# Fitting a helical minibinder to a YdhG-like domain

The site on this YdhG-like domain-containing protein mixes aromatic side chains with arginines, lysines and polar loops. A binder has to cover the nonpolar surfaces while offering partners to the polar groups from which it displaces water. The starting point is a three-helix minibinder of 67 residues. All structures and binding effects described here are computational predictions, with no experimental measurements behind them.

Target sequence: MGSLAEWYQRIPTPDDLTRVESLFANMQAQFPQLKLEFKWNQPMFTDHGTFIMGFNPSKKHLAVAIEPQTMTRFIPQIDKAGYDHSQIIRFPWHKPLDEQLIHDLIAYTIDQKKDATTFWQR

Starting binder: DEDEEQEAYWEFILRAMIAIEDDEDISPKIKKLLREILDKYDDDLKEAYEEVKKFLKENGLEKYIEN

A model of the two together, with the target as the first chain:
Amino acid sequence: MGSLAEWYQRIPTPDDLTRVESLFANMQAQFPQLKLEFKWNQPMFTDHGTFIMGFNPSKKHLAVAIEPQTMTRFIPQIDKAGYDHSQIIRFPWHKPLDEQLIHDLIAYTIDQKKDATTFWQR
Amino acid sequence: DEDEEQEAYWEFILRAMIAIEDDEDISPKIKKLLREILDKYDDDLKEAYEEVKKFLKENGLEKYIEN
């Protein structure tokens, strides 16, 4: 069983760790309804018990998981920014962490799931 | 490496959940049981991945494993 503290140790560099910690703090400040939960060996934002966004690092990128409706809505912006994606979006460590895009993804998902009663949409 | 395995496990779970929820031929009971597996095994991603695979095999849903 892992912990958030152990998860942070997987972040490649101290500068990358600082960016991730700042991201989490900033998103929780901007969206006070968000909870940062630790499930399936990863941190994730939830809102009233529904999945909003999940996070996993690798050596070269931060993988950000969102649901398909959010992915579809933001594909033009993700493609324009040049981020690789599938069911996750890969944010390379060698570029600044795109906090504005992450903010916009969270805001859209919160709005789409405001009446949701289960963890997963659909 | 281990990080890439974790990413792949999670991507598989997300893909399977979404595809199954959208499949009108799959009974509501099966969908509910799958959600319950994820909730039950929420403290270990690899265990959740293995239990989802086992559940899909046991219920004739192997097509969702191959991706």

Helix 1 supplies most of the starting contacts: binder Glu7 and Glu11 pair with target Arg90, and binder Trp10 lies against target Trp40, Gln42, Met44 and Trp120. Binder Leu38, Asp42 and Leu45, from helix 2, the following loop and helix 3, gather around target Trp40. Every mutation is in the binder, and each candidate is compared with the parent sequence, the best design up to that point.

## Helix 1 and the edges of the site

With the parent sequence as the baseline, Gln6Ile, Met17Ala and Asp43Gly together lower predicted affinity. In the parent, Gln6 grazes target Arg10 and Asn41, Met17 rests on target Trp120, and loop residue Asp43 meets target Met1. The candidate has no reliable pose, so contacts cannot explain the loss.

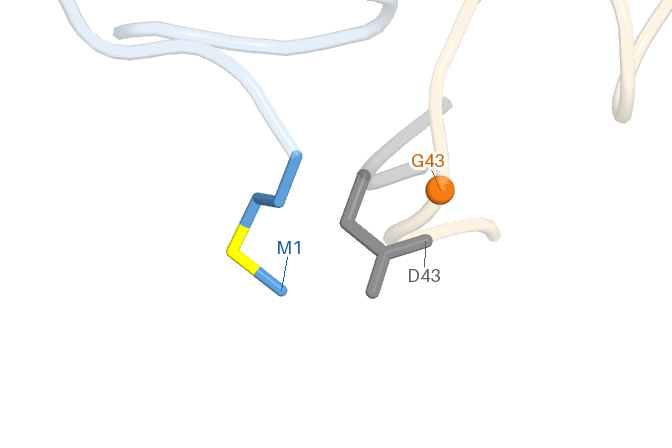
Asp43Gly near target Met1, with the variant overlaid on the earlier pose; the old side chain is gray, the new one orange and target residues blue. In every panel, a dashed line is a polar contact in that particular model; some don't hold up in repeat predictions, and the text doesn't count them.

Following Ile18Val and Ala48Glu, the binder is predicted to bind more weakly. The first shortens a helix 1 side chain that touches target Pro68, and the second puts a charge on helix 3 near target Trp40. Either could weaken nonpolar packing, but the new placement is uncertain.

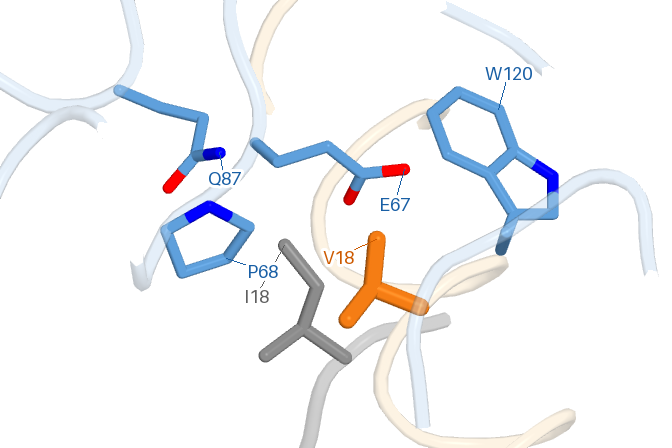
Ile18Val with target Glu67, Pro68, Gln87 and Trp120.

With Pro28Glu, computed affinity stays about where it is. The proline in helix 2 has no persistent target contact, whereas glutamate forms a salt bridge with target Arg122. The new pairing brings no clear benefit, and the starting sequence remains the parent.

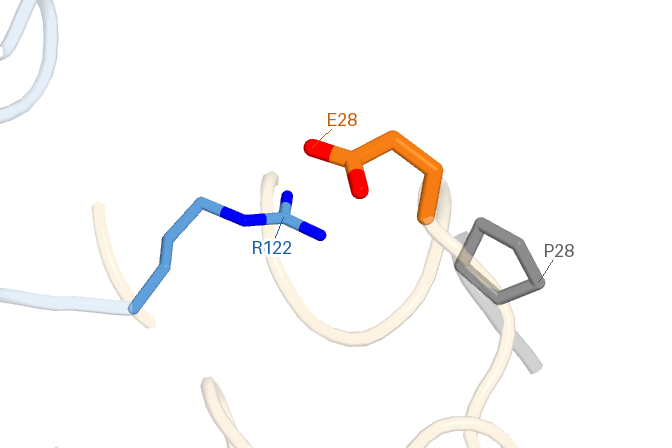
Pro28Glu with target Arg122.

If Asp1Lys and Glu7Phe are engineered in, the target is expected to find the binder a far looser partner. In the parent, Asp1 pairs with target Lys59, while Glu7 pairs with target Arg90, hydrogen-bonds to His61 and lies against Ala63 and Ile88. No dependable pose emerges, but removing both acids from basic partners is a plausible cause.

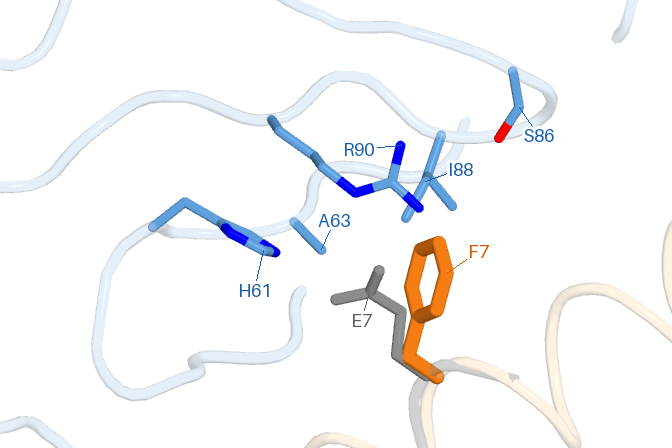
Glu7Phe, overlaid on the earlier pose, with target His61, Ala63, Ile88 and Arg90.

Relative to the parent sequence, Leu14Ile, Asp22Arg and Asp42Glu raise predicted affinity. Ile14 keeps the contact with target Trp120 and adds Gln87. Position 22 trades its salt bridge with target Arg122 for packing against it. Glu42 preserves a backbone hydrogen bond to target Trp40 and pairs with target Lys39, probably helped by its extra methylene. No single mutation can take the credit, and all three are carried forward.

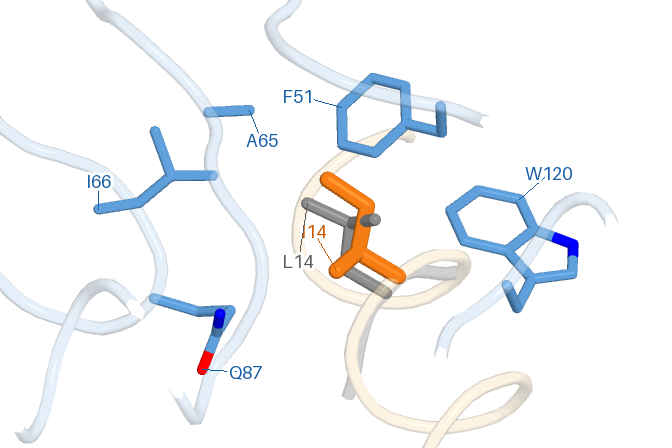
Leu14Ile with target Phe51, Ala65, Gln87 and Trp120.

Following Glu7Arg, modelled binding is far weaker. The carboxylate that engaged target His61 and Arg90 becomes a longer, positive group. The candidate cannot be placed reliably, but lost pairing and repulsion from Arg90 are likely reasons, consistent with the Glu7Phe candidate, which also lacks this acid.

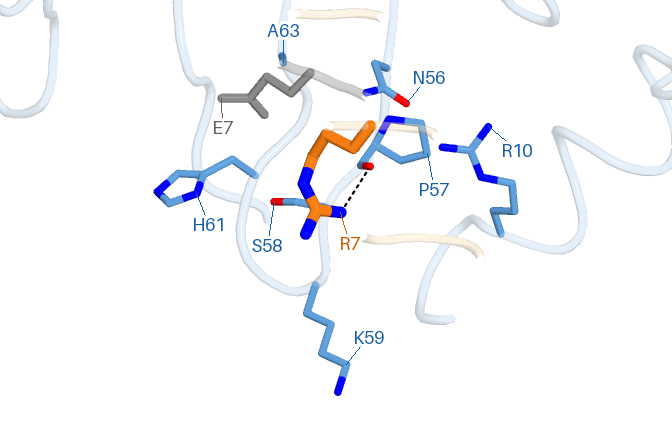
Glu7Arg with target Arg10, Asn56, Lys59 and His61.

## Around the target's two loop tryptophans

With Leu45Asn, affinity is expected to decrease. Leucine in helix 3 sits against target Trp40 and Asn41 and makes a backbone hydrogen bond to the latter. Asparagine only brushes Trp40, and binder Trp10 also loses contact with that ring. A small polar amide appears to cover the indole poorly.

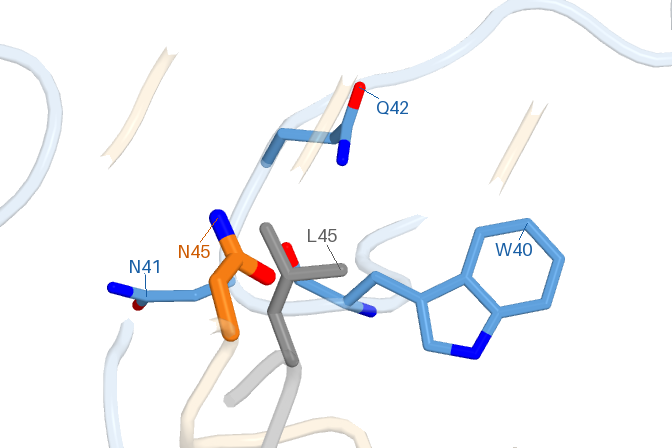
Leu45Asn with target Trp40, Asn41 and Gln42.

Engineering in Ile18Leu and Leu45Phe gives the target a far looser predicted partner. One moves the side-chain branch beside target Pro68, and the other adds bulk beside target Trp40. Both remain hydrophobic, which suggests a problem of shape, though there is no trustworthy pose to confirm it.

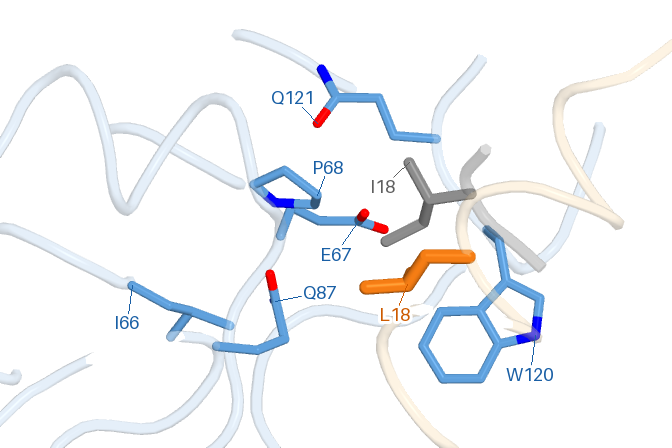
Ile18Leu with target Glu67, Pro68, Gln87 and Trp120.

Against the current parent sequence, Pro28Glu raises computed affinity and is retained. Glutamate again adds a salt bridge to target Arg122 where proline had no lasting contact. The background has changed since the earlier neutral result: binder Asp22, once paired with Arg122, is now arginine. An acid at position 28 may be worth more once that other partner is gone.

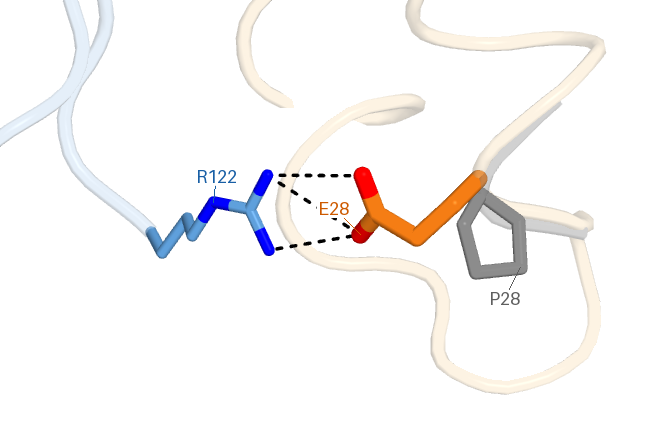
Pro28Glu beside target Arg122.

Following Leu45Phe alone, the binder is predicted to bind far more weakly. Phenylalanine still touches target Trp40 but loses leucine's contacts with Asn41, and binder Asp3 loses its salt bridge to target Arg10. Since asparagine also gives up Asn41, leucine's shape seems suited to meeting both loop residues at once.

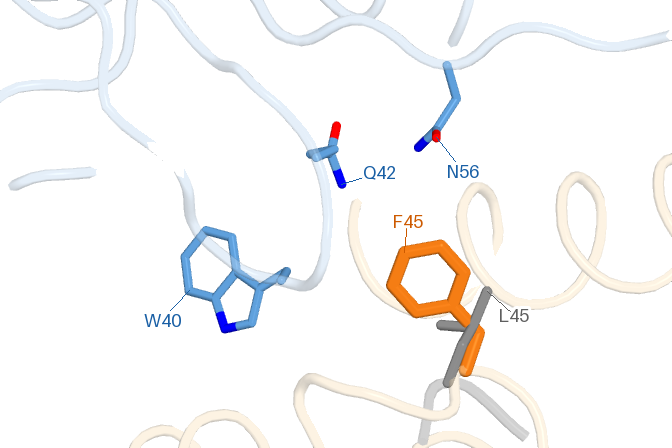
Leu45Phe with target Trp40, Gln42 and Asn56, the old binder overlaid on the new pose.

With Met17Ala and Ile18Met, predicted affinity increases greatly. Ala17 still touches target Trp120 despite its small size. Met18 keeps isoleucine's contacts with target Glu67, Pro68 and Trp120 and also reaches Phe51. Its flexible, unbranched chain may fill this space better, perhaps helped by a smaller neighbour, although the two effects are not separated. Both mutations enter the parent sequence.

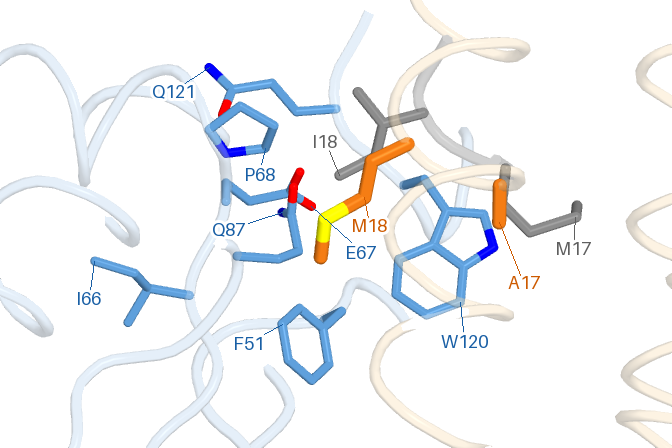
Ile18Met and Met17Ala with target Phe51, Glu67, Pro68 and Trp120.

## The face of helix 1 and the binder's loops

If Glu7Ile, Trp10Phe and Met18Trp are introduced, the target is expected to find the binder a looser partner. Ile7 keeps target Ala63 and Ile88 but loses His61 and Arg90. Binder Glu11 also leaves target Arg90, which pairs with binder Glu4 instead. Phe10 packs broadly but lacks tryptophan's hydrogen bond to target Gln42, and Trp18 retains only target Pro68. Lost polar bonds and poorer fit could both contribute.

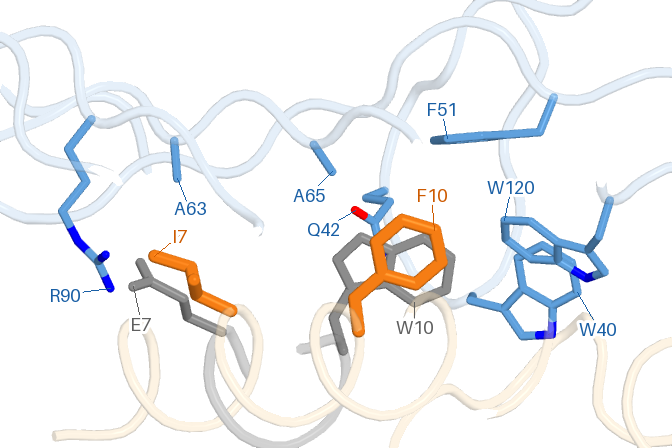
Trp10Phe and Glu7Ile with target Trp40, Gln42, Ala63, Arg90 and Trp120.

Compared with the parent sequence, Glu11Asp, Arg15Tyr and Arg22Lys lower modelled affinity. Glu11 pairs with target Arg90 and hydrogen-bonds to Ser86 and the Gln87 backbone, while the shorter Asp11 makes none of these bonds. Position 15 stays at the fringe of target Gln87, and Lys22 keeps arginine's packing while adding a hydrogen bond to target Gln69. Lost reach at position 11 is a plausible explanation, though it is not isolated.

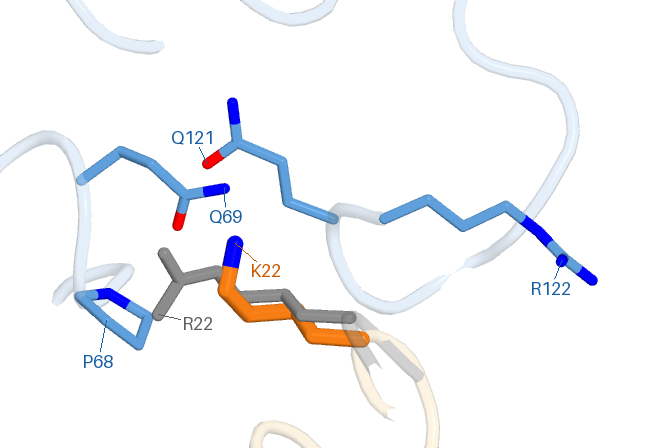
Arg22Lys with target Pro68, Gln69, Gln121 and Arg122.

Following Glu66Asn, predicted binding is about as strong as before. Neither side chain makes lasting target contact from the binder's C-terminal tail, which probably explains why the charge matters little. The mutation is not kept.

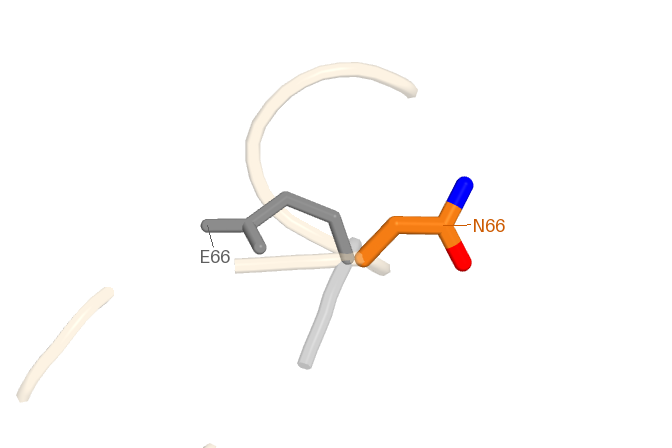
Glu66Asn, with no target residue close enough to be drawn.

With Gln6Ile and Asp43Gly, affinity is expected to stay roughly level. Ile6 settles against target Arg10, which glutamine only skims, and the Gly43 backbone hydrogen-bonds to target Asn41. Meanwhile, binder Trp10 exchanges contacts with target Trp40 and Met44 for Gly54 and Phe55, and loses its hydrogen bond to target Gln42. Gains and losses may cancel, and the parent is unchanged.

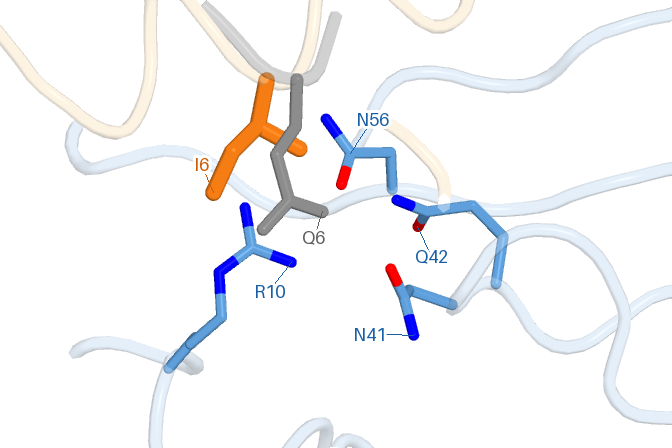
Gln6Ile with target Arg10, Asn41, Gln42 and Asn56.

Introducing Glu11Leu and Arg22Glu makes the binder a far looser partner in the prediction. Leu11 touches target Ile88 but cannot replace the polar bonds to Ser86, Gln87 and Arg90. Glu22 hardly reaches target Gln69 and Arg122, against which arginine packed, and forms no salt bridge despite its charge. Binder Trp10 also loses target Trp40. Either mutation, or both, may be responsible.

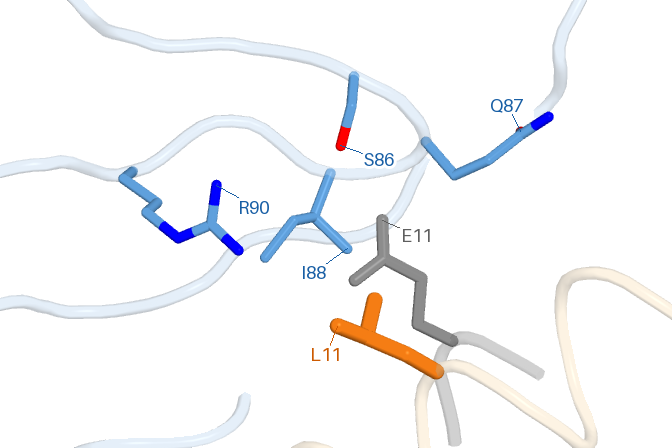
Glu11Leu with target Ser86, Gln87, Ile88 and Arg90.

Relative to the parent sequence, Gln6Ile and Ile30Asn keep computed affinity near baseline. Ile6 again meets target Arg10, while position 30 in helix 2 has no regular target contact in either form. Binder Ile13 gains target Trp40, but binder Trp10 loses target Trp120 and its hydrogen bond to Gln42. This looks like another even exchange, and neither mutation is retained.

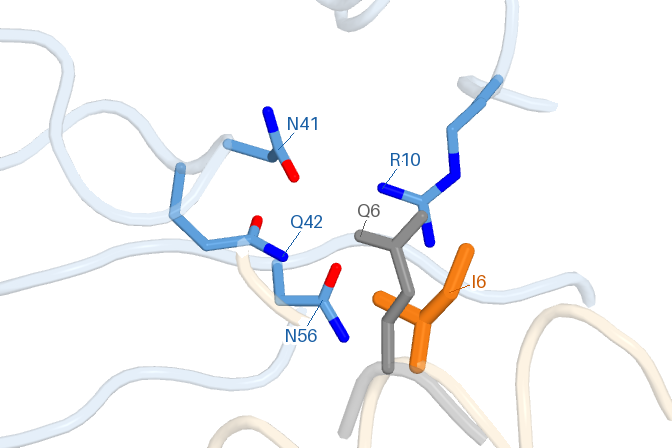
Gln6Ile beside target Arg10, Asn41, Gln42 and Asn56.

Following Asp43Gly alone, the binder is predicted to bind more weakly, so aspartate stays. Both residues make only glancing contact, but binder Asp3 loses target Arg10, and binder Trp10 loses target Met44 and its hydrogen bond to Gln42. Glycine may loosen the loop and let the binder shift. However, similar Trp10 changes carry no net cost in the Gln6Ile and Asp43Gly pair, so the contacts explain this result only partly.

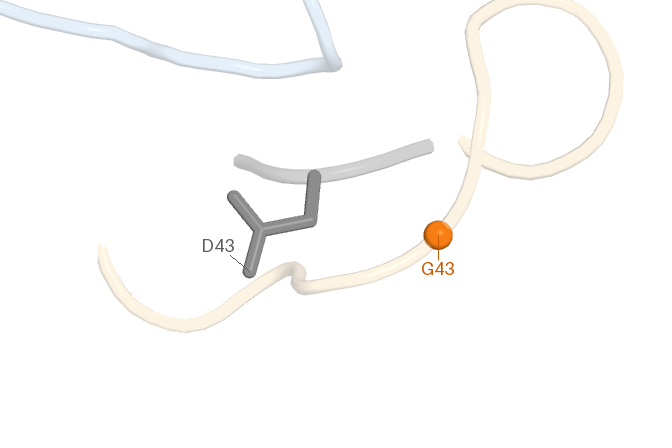
Asp43Gly, with the old binder overlaid on the new pose and no target residue close enough to be drawn.

## The whole interface

The best design carries Leu14Ile, Met17Ala, Ile18Met, Asp22Arg, Pro28Glu and Asp42Glu. It is predicted to bind far better than the starting binder, and its interface is modelled with confidence.

Final binder: DEDEEQEAYWEFIIRAAMAIERDEDISEKIKKLLREILDKYEDDLKEAYEEVKKFLKENGLEKYIEN

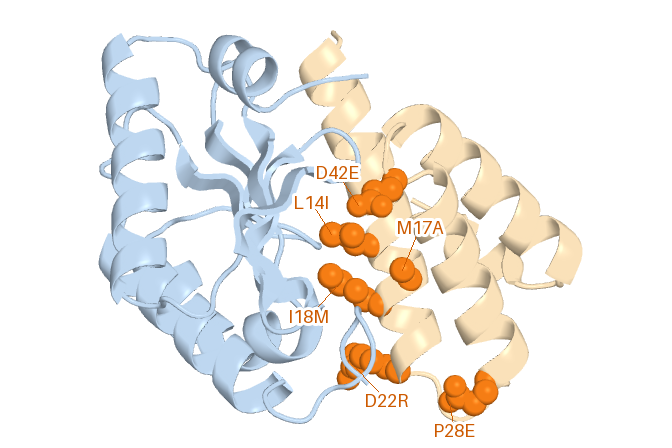
The final complex, with the target pale blue, the binder pale orange and side chains that differ from the start as orange spheres.

The predictions favor glutamates at binder positions 7 and 11, which pair with target Arg90 and hydrogen-bond to its neighbours. Nonpolar coverage comes from binder Trp10, spanning target Trp40 and Trp120, along with Ile14 and the combination of small Ala17 and flexible Met18. At the target's Trp40 loop, they favor leucine at binder position 45, alongside the untested Leu38 and a Glu42 long enough to reach target Lys39. Near target Arg122, binder Glu28 helps in the background that contains Arg22.

The clearest changes to avoid are a positive charge at binder position 7 and asparagine or phenylalanine at 45, while glycine at 43 is neutral at best. Candidates with a nonpolar residue at 7, or a shorter or nonpolar residue at 11, also fare worse, although they carry other mutations. Positions 6, 30 and 66 appear more tolerant. Overall, the predictions favor modest extensions of reach that preserve the acidic anchors and the fit around both target tryptophans.